# Designing a minibinder for a DUF3168 protein

The target is a DUF3168 domain-containing protein from Albimonas.

Target sequence: MSYEASAALQAAIFVTLSGSLELAALTGDRIWDTPPHEDGTGHEAGIYVLIGEERVSDWSAQGLRGSAHEVEISVLAEDAGFAAAKEAAGLIDALITGALPPLSSGRVASVDFVGARARREKDGGRRIDLRFRFRIEH

Starting minibinder: QARRRSRTSRLFDRIYEAYKNGDFERARREMRRLFRAGGFNSEFAEALIAYVDAAEERGQPDVDGFKRVLRRLFIRRRRRSRRRSQ

Predicted starting complex, target first:
Amino acid sequence: MSYEASAALQAAIFVTLSGSLELAALTGDRIWDTPPHEDGTGHEAGIYVLIGEERVSDWSAQGLRGSAHEVEISVLAEDAGFAAAKEAAGLIDALITGALPPLSSGRVASVDFVGARARREKDGGRRIDLRFRFRIEH
Amino acid sequence: QARRRSRTSRLFDRIYEAYKNGDFERARREMRRLFRAGGFNSEFAEALIAYVDAAEERGQPDVDGFKRVLRRLFIRRRRRSRRRSQ
Repeated sequence: MSYEASAALQAAIFVTLSGSLELAALTGDRIWDTPPHEDGTGHEAGIYVLIGEERVSDWSAQGLRGSAHEVEISVLAEDAGFAAAKEAAGLIDALITGALPPLSSGRVASVDFVGARARREKDGGRRIDLRFRFRIEH
Repeated sequence: QARRRSRTSRLFDRIYEAYKNGDFERARREMRRLFRAGGFNSEFAEALIAYVDAAEERGQPDVDGFKRVLRRLFIRRRRRSRRRSQ
């Protein structure tokens, strides 16, 4: 079942992004995996990273059992320039498609960058959504 | 309470110092104590152990990277406190 692999993948992503000196220079400690913004936490100034929603589907080939995990990782910048957000997005891409630490559940067979979309929020903020596809063998 | 919070902070410092000095067995022991005391998610515990294992395999710890990982995990844990999220 892919749910344990999903939690292991999220932890590996968080640790990988957290360990980068170059990313920290842009985001500070603002790498979040908690979606609620009810208390205004998501509106703080500066650049921050949100490890977003995950879509999990069955992926099996030639008797191998596995799952495909699409994870969205977003860079949000309200008062910082769009250029810094693009720089952070490039670093995230390099980190995620590089070598993740071993998962506690499952094995990453491949990582693919699916795409990026830059957009302006209704409140004037800048947002870059990165989408990655992980294929995990059980 | 203040003693428990102070204990967690001291465990964090001991883990970091052990890792910095290359005492990987001690770092793992102190991490297990932290996990028990703090109720850390097992997936993050395994990710931290992977950091120690990788450093031991290379013989060259990334001290600054590990420090950043530990600090962010504590910040994340405090913000995601189950008392606040309930």

All structures and outcomes here are computed predictions, with no experimental confirmation.

1. The binder received three substitutions: E to Y at position 43, F to V at position 44 and R to I at position 79. E43 had rested against the target's A7 and A8, F44 against its A11 and F14, and R79 against its W32. The set was predicted to harm binding. The variant had no reliable placement on the target, and no single substitution could be blamed.

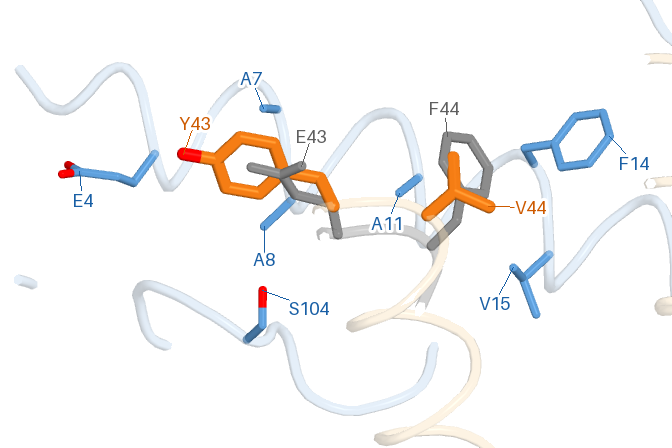
E to Y at position 43 and F to V at position 44, with old side chains gray, new ones orange and target residues, including A7, A11 and F14, blue. These views use one predicted model apiece and draw its polar contacts as dashes; the text follows the consensus of the predictions, so the two can differ.

2. This trial changed E to M at position 43, F to W at position 44 and A to L at position 47, all in the binder's third helix. The originals lined a target helix from A7 to V15. The modelled interface was plausibly less stable, and its geometry was uncertain. Enlarging neighboring side chains may have crowded the two helices.

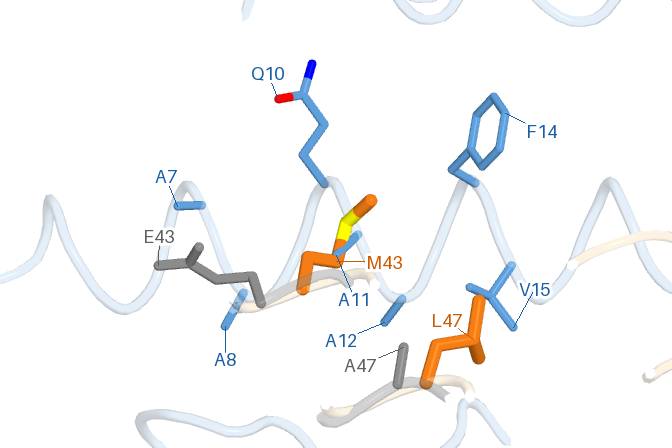
E to M at position 43 and A to L at position 47, overlaid on the earlier pose near target A7, A8 and V15.

3. F to Y at position 44 was tried alone, altering the ring that met the target's A11 and F14. The variant was predicted to underperform the best design so far, and it found no dependable pose. Tyrosine adds only a hydroxyl, which may be costly to bury on a nonpolar patch without a hydrogen-bond partner.

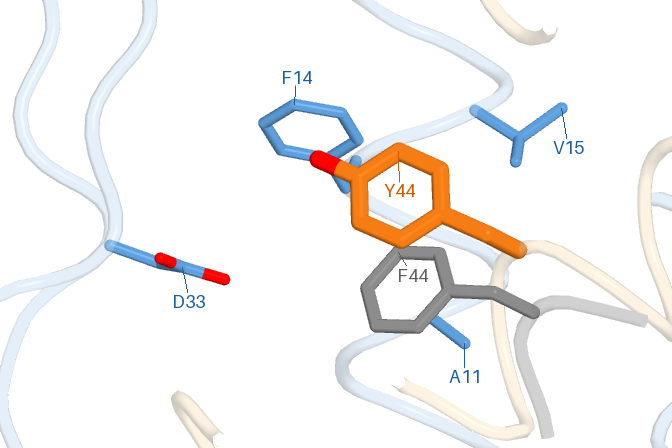
F to Y at position 44, overlaid on the earlier pose near target A11 and F14.

4. The binder's fourth helix took L to K at position 73, I to P at position 75 and R to Y at position 84. L73 had touched the target's F14 and I75 its D29 and W32, while R84 had no consistent partner. Per the model, the set probably impaired recognition, leaving the pose unresolved. A charge beside an aromatic patch and a helix-breaking proline are both plausible causes.

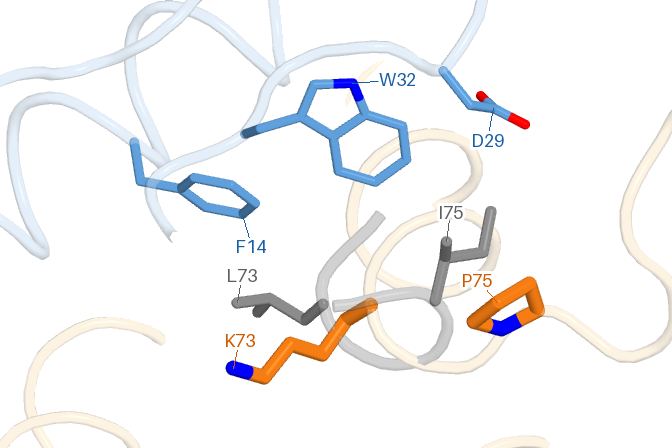
L to K at position 73 and I to P at position 75, overlaid on the earlier pose near target F14, D29 and W32.

5. R to S at position 68 replaced an arginine that hydrogen-bonded to the backbone of the target's G19 and lay against its L21. The substitution was predicted to harm binding. No trustworthy pose emerged, perhaps because serine is too short to make those contacts.

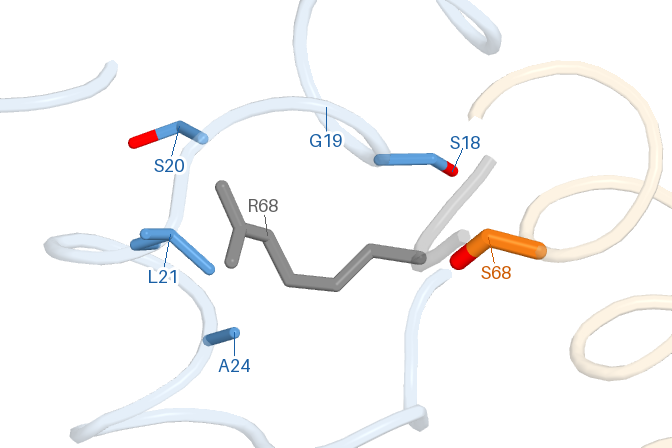
R to S at position 68, near target G19 and L21.

6. G to Q at position 65 added a side chain where the binder only grazed the target's G19. The predicted interface was plausibly less stable, with no clear binding arrangement. Such a slight original contact explains little, though there may be no room for glutamine here.

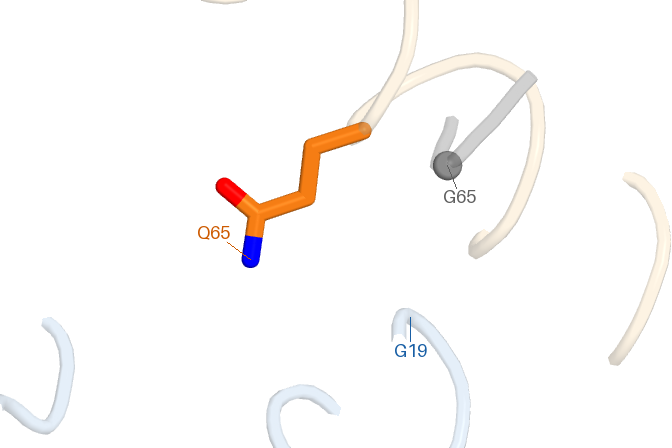
G to Q at position 65, near target G19.

7. R to S at position 68 returned, paired with R to S at position 72. R68 had reached the target's G19 and L21. R72 had lain against its F14 and S18, hydrogen-bonded to the backbone at S18 and G28, and formed a salt bridge with D29. The pair was predicted to underperform the best design so far and could not be placed reliably. Since the substitution at 68 had also lost alone, this said little about position 72.

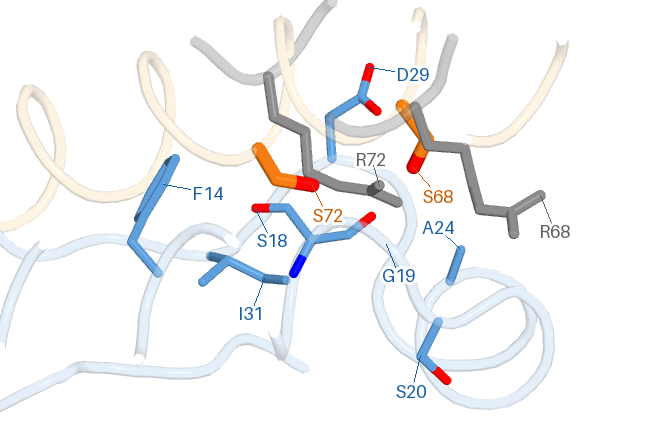
R to S at positions 68 and 72, overlaid on the earlier pose near target F14, S18, G19 and D29.

8. This trial combined E to V at position 46, A to P at position 47 and R to K at position 72. E46 had touched the target's S104, A47 its V15, and R72 its F14, S18, G28 and D29. In the model, recognition probably suffered, and the pose was uncertain. Proline may have distorted the third helix, but its effect was not isolated.

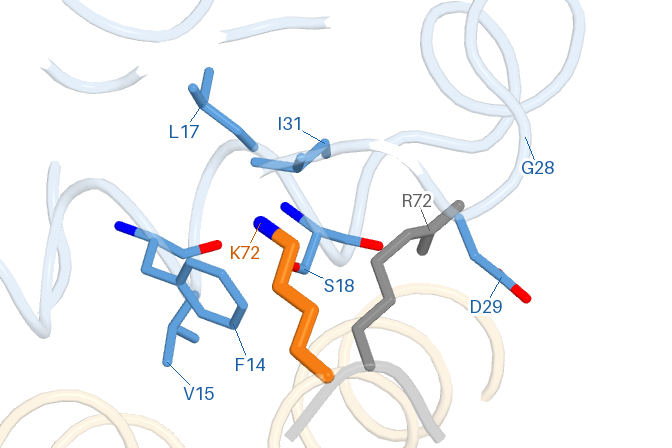
R to K at position 72, overlaid on the earlier pose near target F14, S18 and D29.

9. R to K at position 68 kept the positive charge beside the target's G19 and L21. The substitution was predicted to be harmful to binding, and no convincing pose formed. With serine and lysine both losing, arginine's reach and flat, hydrogen-bonding tip probably mattered more than charge alone.

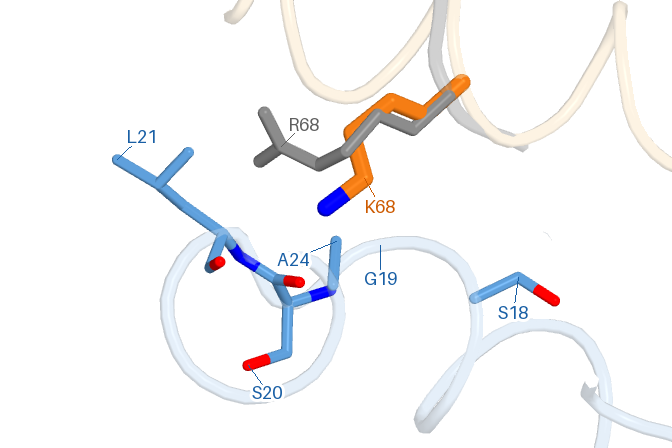
R to K at position 68, overlaid on the earlier pose near target G19 and L21.

10. R to P at position 76 replaced a residue that leaned on the target's F14 and formed a salt bridge with its D33. The computed interface was plausibly less stable and poorly defined. Losing the charge pair is a likely reason, and proline may also have bent the helix.

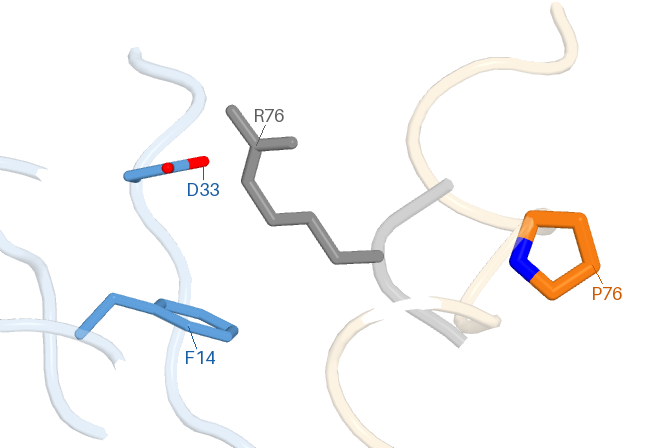
R to P at position 76, overlaid on the earlier pose near target F14 and D33.

11. A to K at position 47 put a long, charged side chain where a methyl group had met the target's V15. The prediction fell below the best design so far and gave no secure placement. Leucine and proline had also appeared here in losing sets, which is consistent with a tight site that suits a small, helix-friendly residue.

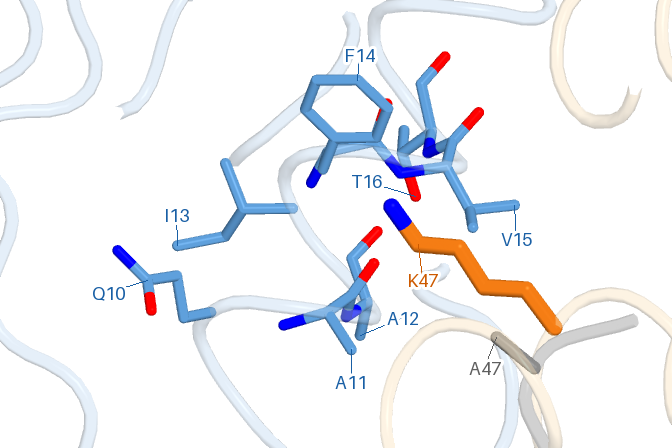
A to K at position 47, overlaid on the earlier pose near target A11 and V15.

12. E to D at position 43 shortened the acidic side chain resting on the target's A7 and A8. According to the model, this probably impaired recognition, and the binder's position became uncertain. Aspartate is a poorer helix former and holds its charge nearer the backbone, either of which might matter beside these alanines.

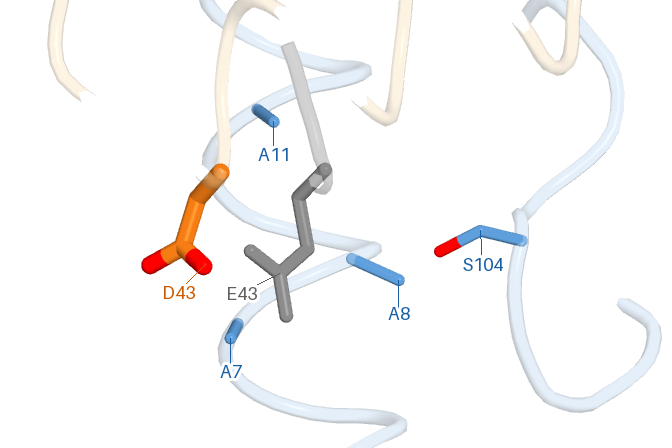
E to D at position 43, near target A7 and A8.

13. The substitutions were R to E at position 26, Y to W at position 51 and R to S at position 72. R26, in the binder's second helix, had no regular target contact. Y51 had touched the target's V15, and R72 its F14, S18, G28 and D29. The set was predicted to benefit binding greatly, and it became the best design so far. E26 still had no partner, W51 stayed on V15, and S72 kept only the contact with F14. The larger indole may cover V15 better, and serine may allow a closer approach, but credit could not be divided. The salt bridge from position 72 was evidently dispensable in this combination.

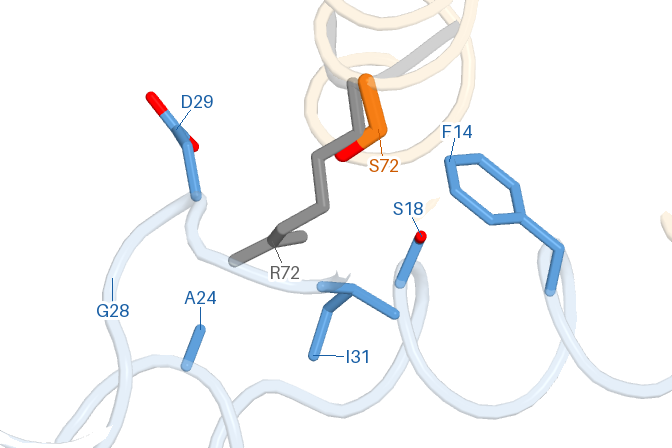
R to S at position 72, near target F14, S18 and D29.

14. That design next took E to A at position 43 and D to A at position 64. E43 had been touching the target's A7, and D64 had no lasting contact. The modelled interface was plausibly more stable, and both substitutions were carried forward. A43 still met A7, while A64 now reached the target's L21. Helix-friendly methyl groups may suit these nonpolar neighbors better than acids do, though neither substitution was tested alone.

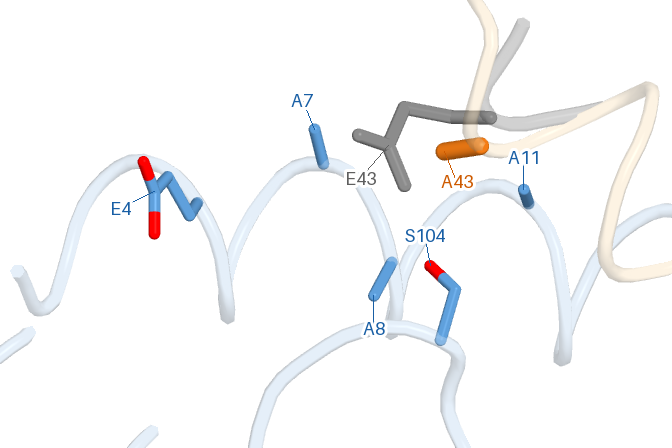
E to A at position 43, near target A7 and A8.

15. R to L at position 76 replaced the arginine that lay against the target's F14 and formed a salt bridge with its D33. The variant was predicted to underperform the best design so far and was dropped. L76 kept F14 but lost D33. Elsewhere, the binder's A64 left the target's L21, and its R68 lost hydrogen bonds to the target backbone at S18 and G28. Together with the proline result, this suggests that the salt bridge helps seat the whole helix.

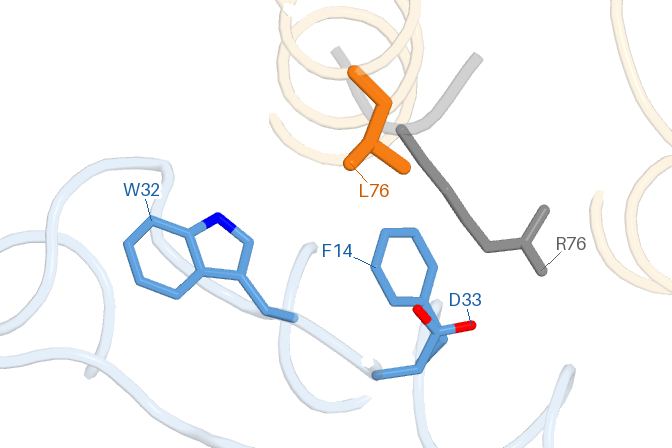
R to L at position 76, near target F14, W32 and D33.

16. I to A at position 75 trimmed a side chain lying against the target's D29 and W32. Per the model, this probably enhanced recognition, and it was kept. A75 retained both partners. The binder's F44 gained the target's Q10, L48 gained A11, and R68 hydrogen-bonded to the G19 backbone. Meanwhile, the binder's A43, E46 and A47 lost their contacts with the target's A7, S104 and A11, respectively. The smaller side chain, still well suited to a helix, may have let the binder settle differently.

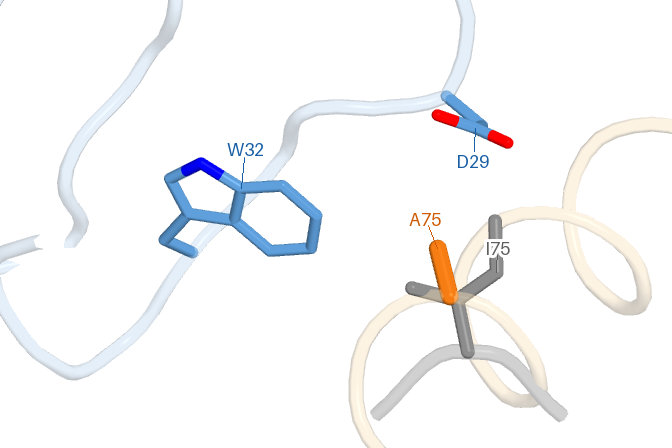
I to A at position 75, near target D29 and W32.

The best design overall carried E26, A43, W51, A64, S72 and A75. It had a confidently modelled interface and was predicted to bind far better than the start.

Final sequence: QARRRSRTSRLFDRIYEAYKNGDFEEARREMRRLFRAGGFNSAFAEALIAWVDAAEERGQPDVAGFKRVLRSLFARRRRRSRRRSQ

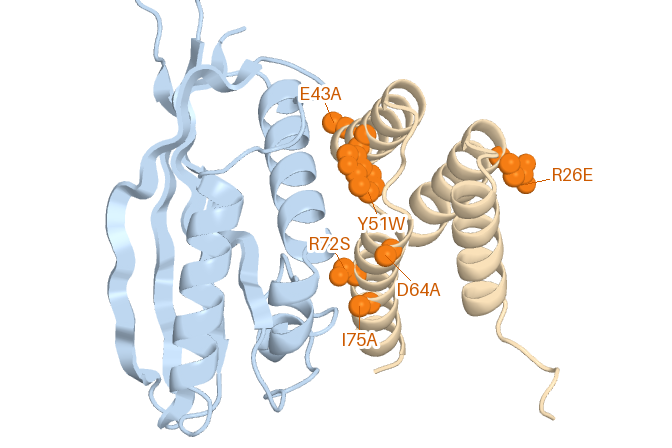
The final complex, with the target pale blue, the binder pale orange and side chains that differ from the start as orange spheres.

The predictions favor a nonpolar binder face over the target's A11, F14 and V15, supplied by F44, L48, W51, V69 and L73, with W51 also reaching the target's P101. They favor arginine at binder position 68 for the target backbone around G19, and at 76 for the target's D33. The binder's R80 also pairs with D33, and its R79 and R83 with the target's D39, although these were never tested individually.

Alanine is favored at binder position 75, beside the target's W32. Small residues at 43, 64 and 72 fared well too, but only in combinations. The predictions argue against tyrosine at 44, aspartate at 43, lysine at 47, glutamine at 65, replacing the arginines at 68 or 76, and proline within either contacting helix.